The target is large ribosomal subunit protein uL24 from Lachnospira eligens.

Target sequence: MSAVRIKKGDTVKVIAGKDKGKEGKVLSVNAKNHTALVEGVNMVTKHAKPSAANQQGGILHQEAPIDISNIAYSLKGKETKIGYDFKDGKKVRVAKATGEVID

Starting binder: DLDEIERLLEENTEEADEEVYDRLADIAAELLRDPSVSEADKARLRRLWARVMELEDDFEKNKGELREAFQALIAFIRRIRQ

In silico complex, binder last:
């Protein structure tokens, strides 16, 4: 099972599936399931019951999990793989295409 | 565990090599923070890692060289930890 290098807050591009070509911010990562929620990607319609957070309930449009293999880190609109380097003894992520630190 | 990392490397798959890369990055970071590791050893570790970074960019093209770079890095880490 591939390691997950994408983090919450990253901008990613969908590289496969129905949303191919879309970009969005990673809202969360589920490393166990190898999935992520990406803003504006894989949108579904859900009927919400009333709760403390949403007392009216109703119809919600929200992101559903997308497989991490279908997304890639996007640097200035260009997809790139993530590698690692070290700064002050700390592991930092770099864009492999440019060598640029992305942390 | 370096023994486990070597077993992963022997699987010779892209998925295993990515895990080897990730695990070696963590170990390298630990050693680079370790004050008992000499600056000369840290400099060598950075050069060995730089070689891995260069080769992983073209993983499928450089698979044999990447394996050799992983093995050199593992051997050096074992030497540091003696």
């Amino acid at each position: 099972m591939s390691a997950v290098r994408i983090k919450k807050g990253d901008t990613v591009k969908v590289i496969a599936g129905k949303d191919k070509g879309k970009e969005g911010k990673v809202l969360s990562v589920n490393a166990k399931n190898h999935t992520a929620l990406v803003e504006g990607v894989n949108m579904v319609t859900k009927h919400a019951k009333p709760s403390a957070a949403n007392q009216q309930g109703g119809i919600l449009h929200q992101e559903a999990p997308i497989d991490i293999s279908n997304i890639a880190y996007s640097l200035k609109g260009k997809e790139t793989k993530i590698g690692y380097d070290f700064k002050d003894g700390k592991k930092v992520r770099v864009a492999k295409a440019t060598g640029e630190v992305i942390d | 565990d370096l023994d486990e990392i070597e077993r992963l490397l022997e699987e010779n798959t892209e998925e295993a090599d990515e895990e080897v890369y990730d695990r070696l990055a963590d170990i390298a970071a630990e050693l680079l923070r370790d004050p008992s590791v000499s600056e000369a050893d840290k400099a060598r570790l950075r050069r060995l890692w730089a070689r891995v970074m260069e080769l992983e960019d073209d993983f499928e093209k450089n698979k044999g060289e990447l394996r050799e770079a992983f093995q050199a890095l593992i051997a050096f880490i074992r030497r540091i930890r003696q």

All structures and binding effects here are model predictions, so experiments might show something different.

The first design made the binder mutation R33Q on helix 2, where arginine had hydrogen-bonded to the backbone of target G89. Predicted affinity afterward was essentially unchanged. Glutamine rested against G89 instead, suggesting this loop did not need the arginine. The starting binder remained the working design.

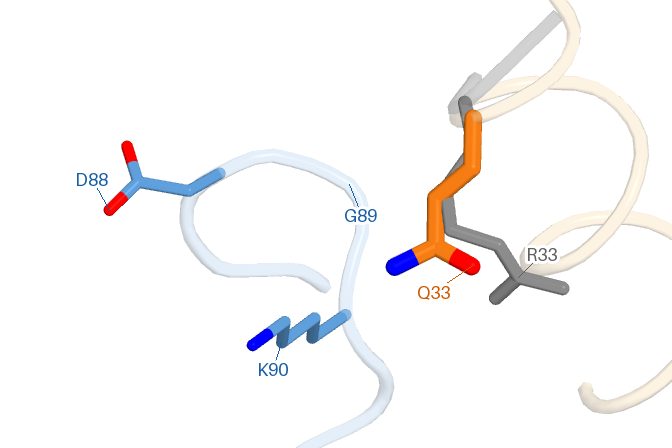
R33Q beside target D88, G89 and K90, with the old side chain gray, the new one orange and target residues blue. Each close-up shows one of several predicted models, with close polar atoms joined by dashes; only those that persist from model to model count as bonds in the text.

E15D shortened a helix 2 glutamate that only grazed target M1 and S2. Predicted affinity was maintained. Aspartate hydrogen-bonded to S2, apparently to little benefit, and was not kept.

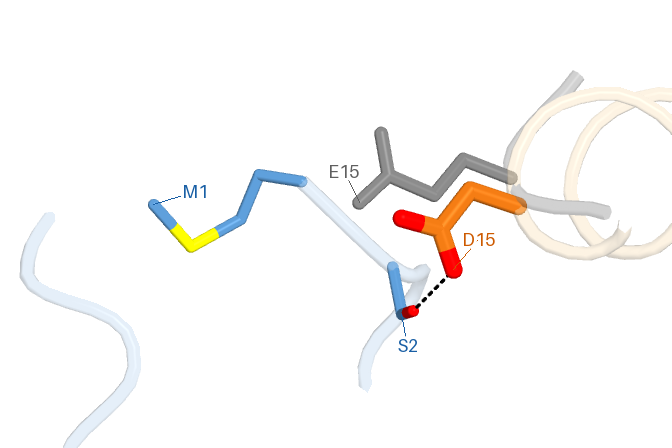
E15D with target M1 and S2.

Next came E15Y, D22I, M53D and D57Y. Binder D22 had contacted target A3 and formed a salt bridge with R5, while E15 brushed the target's N-terminus, M53 its Y84 and V94, and D57 its K96. The computed verdict was a loss. D53 and Y57 engaged target K96, but I22 could not pair with R5, and binder Y21 left target G83. The missing salt bridge may have outweighed the additions.

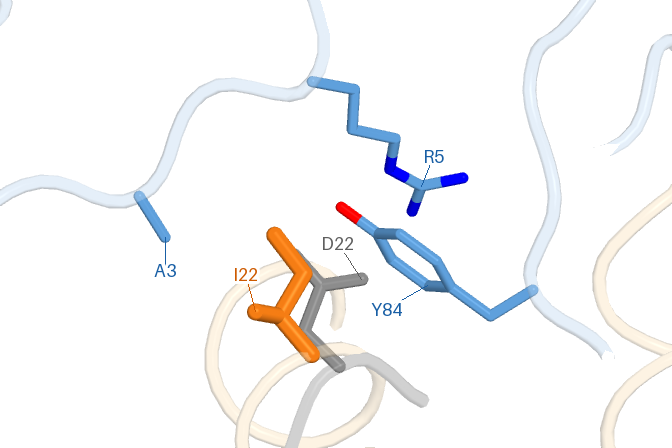
D22I with target A3, R5 and Y84.

E18I, R33Q, E56R and D57Y followed. Binder E56 on helix 3 had formed salt bridges with target R5 and K96, E18 had skimmed S2 and R5, and R33 and D57 had met G89 and K96, respectively. The binder was predicted to bind worse. Y57 lay along target K81 to G83 and K96, but R56 contacted only A3. Putting a positive charge where an acid had paired with basic residues was a plausible cause.

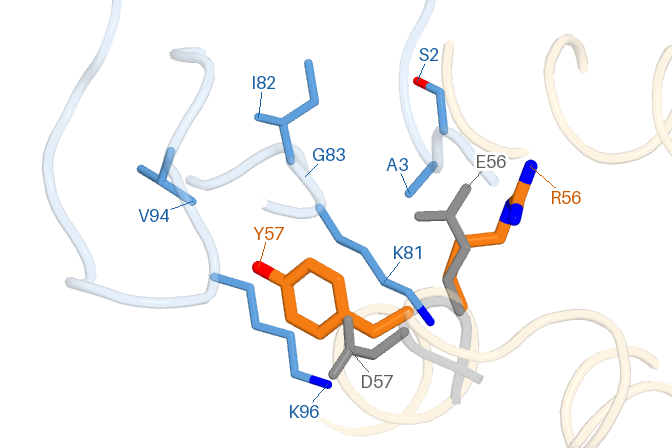
D57Y and E56R with target A3, K81, G83 and K96, the old binder laid onto the new pose.

W49F changed a helix 3 tryptophan that hydrogen-bonded to the backbone of target Y84 and leaned on F86. Modelled affinity stayed about the same. Phenylalanine packed against both target rings, and binder M53 reached target V94, perhaps offsetting the lost bond. The working design stood.

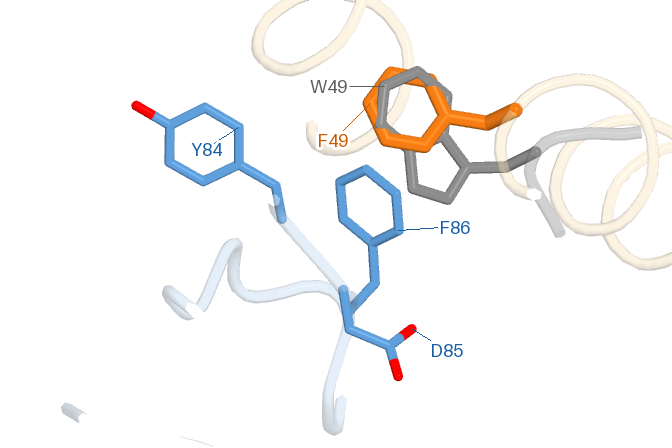
W49F with target Y84, D85 and F86.

Another design combined E15V, E18K, L32G and E56D. Binder L32 had rested on target F86, E56 had paired with R5 and K96, and E15 and E18 had grazed the N-terminal loop. Predicted affinity worsened sharply. No reliable complex emerged, so explanations are tentative, but glycine removes a hydrophobic side chain and weakens helices, and aspartate shortens an acid's reach.

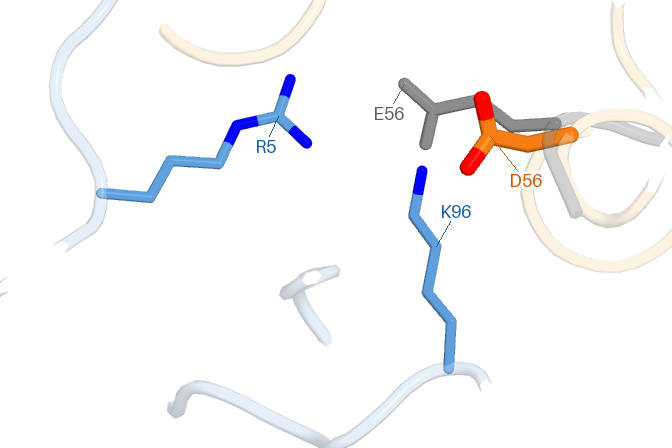
E56D with target R5 and K96, the variant laid onto the earlier pose.

R46H altered a helix 3 residue with no consistent target contact. The predicted effect was neutral. Histidine hydrogen-bonded to target D85 and touched F86, contacts that did not explain the flat result. It was left out.

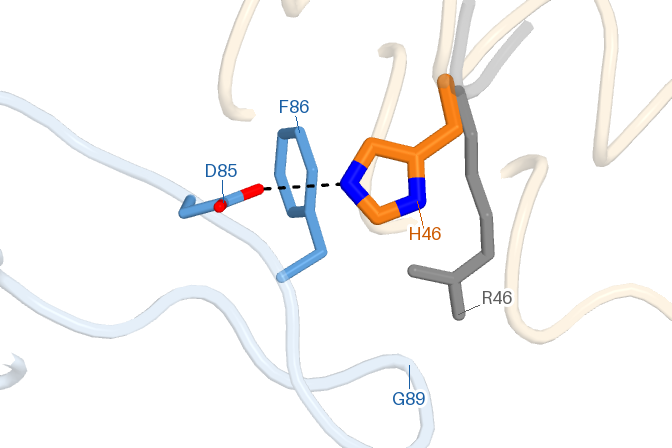
R46H with target D85, F86 and G89.

E15D, D22E, D26N and W49E went in together. Binder D22 and D26 had paired with target R5 and K91, W49 had met Y84 and F86, and E15 had brushed M1 and S2. The binder came out far weaker in the prediction. Its placement was uncertain, but neutralizing D26 and putting a charge beside the target's aromatic rings were both plausible costs.

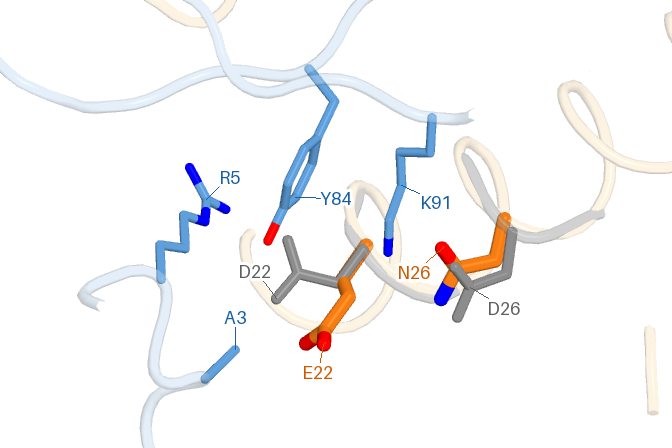
D22E and D26N with target R5, Y84 and K91, the variant laid onto the earlier pose.

M53V replaced the helix 3 methionine that lightly touched target Y84 and V94. Predicted affinity was about level. Valine just brushed Y84, so probably neither side chain contributed much. The starting binder was still the working design.

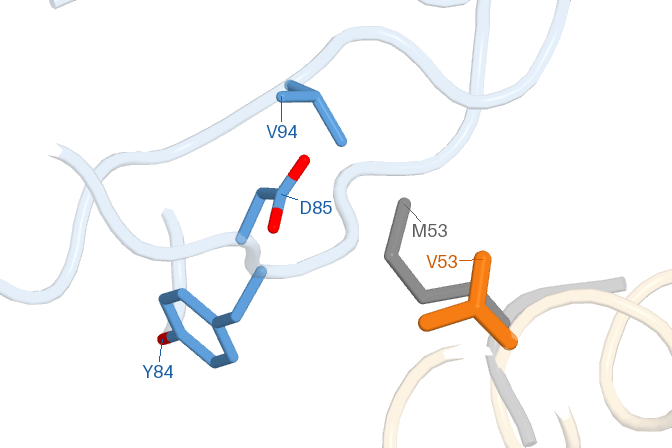
M53V with target Y84, D85 and V94.

Then came E15D, R33Q, W49F and M53F. Binder R33 and W49 had bonded to the target backbone at G89 and Y84, while E15 and M53 had made only glancing contacts. Predicted affinity improved. F53 spread across target G83, Y84, V94 and K96, also making a backbone hydrogen bond with K96. F49 lay against Y84 and F86, and D15 and Q33 bonded to the backbone of M1 and G89. The other mutations had each been neutral alone, which pointed to the broad F53 ring, though it was never tested separately. All four entered the working design.

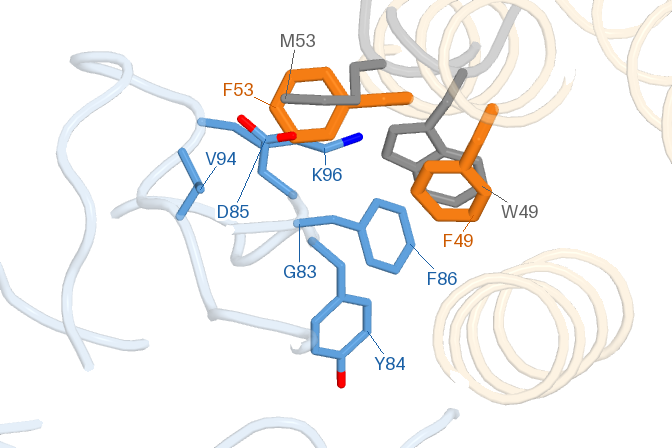
M53F and W49F with target G83, Y84, F86, V94 and K96.

A25K lengthened a helix 2 alanine that sat against target Y84. The computed verdict was a large loss. No trustworthy binding arrangement was found. Lysine probably lacked room there, and would also have brought positive charge near target K91.

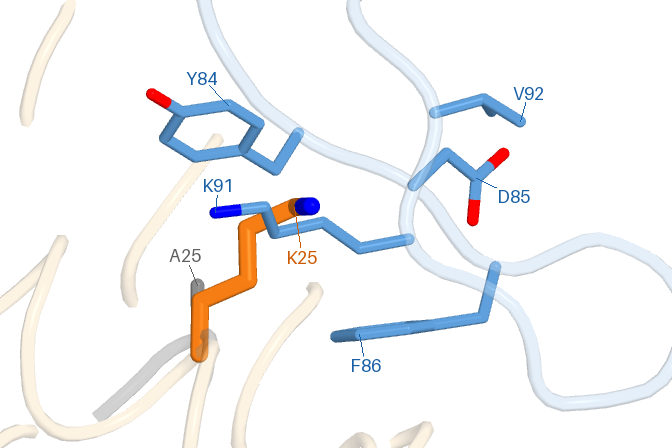
A25K with target Y84, F86 and K91, the variant laid onto the earlier pose.

The next design carried D15T, Y21F, A25V and F53Q. Binder Y21 had contacted target R5, G83 and Y84 and bonded to the Y84 backbone. D15 had bonded to M1, A25 had touched Y84, and F53 had covered the patch around V94. The binder was expected to bind worse. T15 and F21 lost their hydrogen bonds, V25 reached target K91, and Q53 bonded to Y84 but gave up V94. Several changes could have shared the cost.

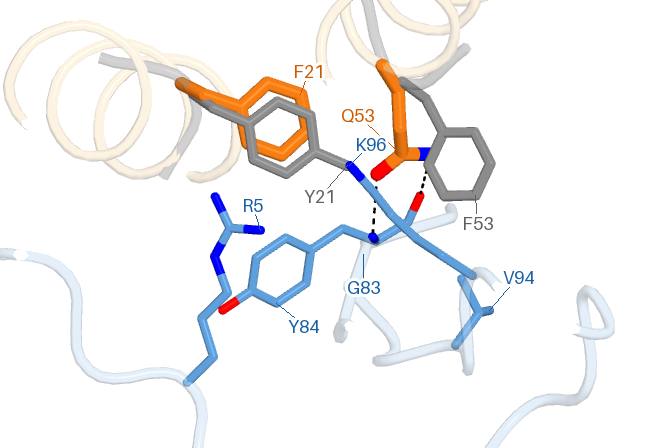
F53Q and Y21F with target R5, G83, Y84, V94 and K96.

Y21L alone replaced the helix 2 tyrosine that spanned target R5, G83 and Y84. Predicted affinity fell steeply. Leucine scarcely reached R5, and binder A25 and F49 both lost contact with target Y84. The tyrosine's ring and hydroxyl seemed to seat the surrounding interface as well as making their own contacts.

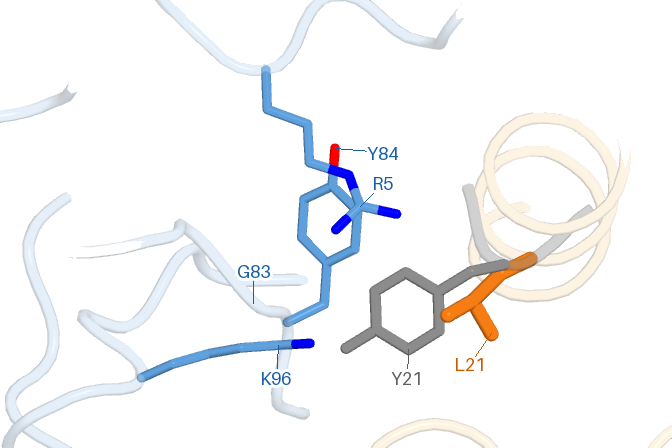
Y21L with target R5, G83, Y84 and K96.

E18S trimmed a helix 2 glutamate that had a backbone hydrogen bond with target R5. Modelled affinity improved. Serine kept that bond, nestled against S2 and bonded to the A3 backbone. Binder D22 also gained a hydrogen bond to target Y84, although binder E14 lost a salt bridge with target K81. A small polar side chain probably let the N-terminal loop settle closer. S18 joined the working design.

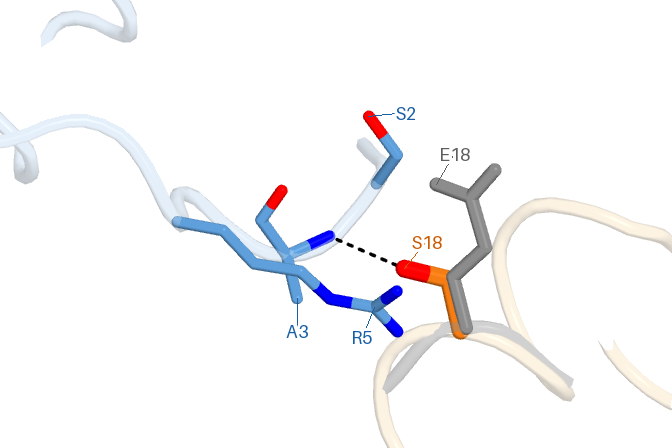
E18S with target S2, A3 and R5.

A25W, A28L, A29I and L32D changed one face of helix 2, where A25 touched target Y84 and the others surrounded F86. The prediction was a heavy loss. No dependable complex formed. Bulkier residues probably crowded the target's rings, while aspartate replaced a hydrophobic partner of F86 with a charge.

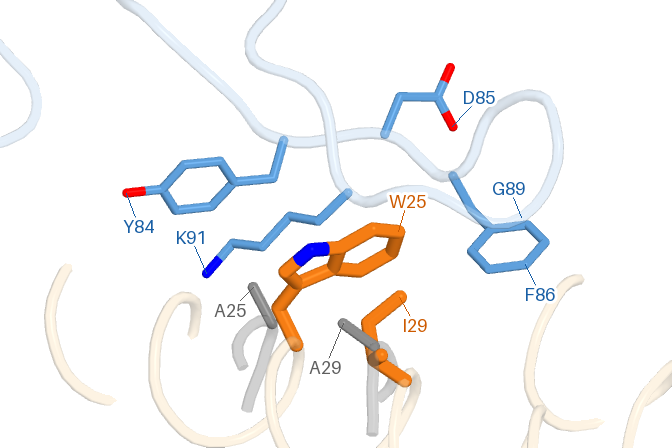
A25W and A29I with target Y84, F86 and K91, the variant laid onto the earlier pose.

D15S, S18H, E19Q and A25S followed. Binder D15 and S18 had held the target's N-terminal loop, E19 had grazed A3, and A25 had met Y84. The binder ended up far weaker by prediction. S15, Q19 and S25 hydrogen-bonded to target S2, M1 and K91, respectively, but H18 lost the serine's contacts with S2 and A3, and binder D22 left target Y84. New hydrogen bonds apparently could not make up for a poorer fit.

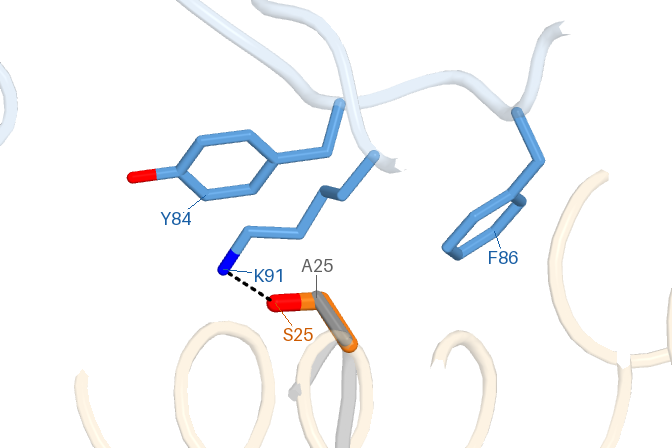
A25S with target Y84, F86 and K91.

A25V by itself slightly enlarged the alanine facing target Y84. Predicted affinity was reduced. Valine touched Y84, F86 and K91, yet binder D22 lost its packing against target R5 and Y84 and its hydrogen bond to Y84. Even modest bulk seemed to wedge the surfaces apart, consistent with the lysine result.

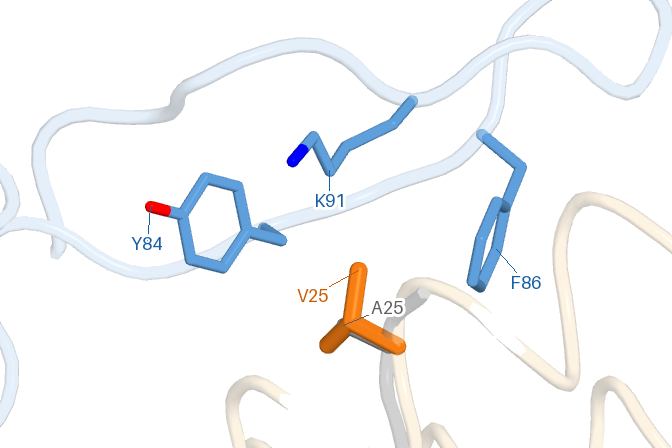
A25V with target Y84, F86 and K91.

E19Y replaced a helix 2 glutamate that hardly reached target A3. Predicted affinity rose. Tyrosine lay against S2 and A3 and hydrogen-bonded to the S2 backbone, probably giving the loop a surface to rest on that glutamate had not. Y19 was carried into the working design.

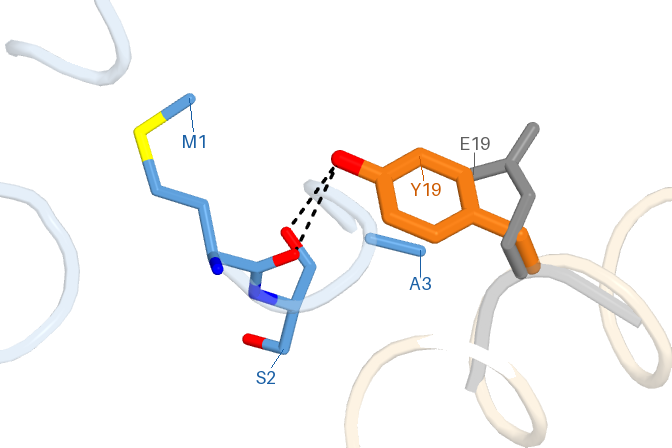
E19Y with target M1, S2 and A3.

A25I, Q33E, F53I and E56W were tried together. Binder A25 had touched target Y84, Q33 had met G89, F53 had covered the V94 patch, and E56 had paired with R5 and K96. The computed verdict was a large loss. The complex could not be modelled with confidence. Crowding at binder position 25, removing the F53 ring and losing the E56 charge were all possible causes.

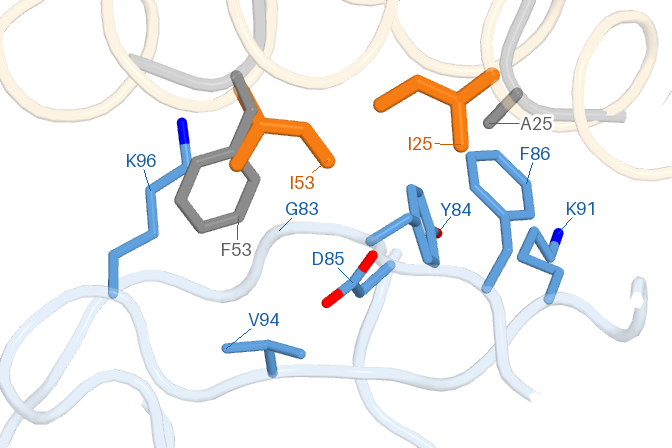
F53I and A25I with target Y84, F86, V94 and K96, the variant laid onto the earlier pose.

The best design overall carried E15D, E18S, E19Y, R33Q, W49F and M53F. It was predicted to bind far better than the starting binder, with a confidently modelled interface.

Final binder: DLDEIERLLEENTEDADSYVYDRLADIAAELLQDPSVSEADKARLRRLFARVFELEDDFEKNKGELREAFQALIAFIRRIRQ

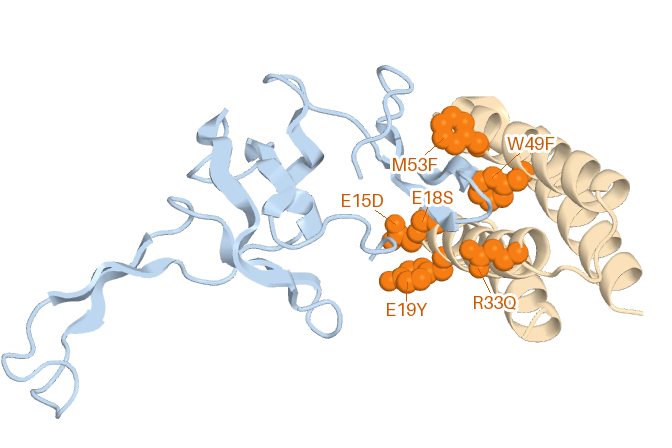
The final complex, with the target pale blue, the binder pale orange and side chains that differ from the start as orange spheres.

The predictions favor a binder built around target Y84 and F86. The firmest preferences, each supported by single mutations, are tyrosine at binder position 21 and alanine at 25. Binder A28, A29 and L32 form a compact hydrophobic seat for target F86, either tryptophan or phenylalanine suits position 49, and phenylalanine at 53 appears to cover the patch beside target V94.

Along the target's N-terminal loop, the predictions favor a small hydrogen-bonding serine at binder position 18 and a tyrosine at 19. They also favor keeping binder D22, D26 and E56 opposite target R5, K91 and K96, although these acids were only changed alongside other residues. Binder positions 15, 33 and 46 tolerated the single substitutions tried. Avoid bulk at 25, losing the tyrosine at 21, charges against the target's aromatic rings, and giving up salt bridges for peripheral contacts.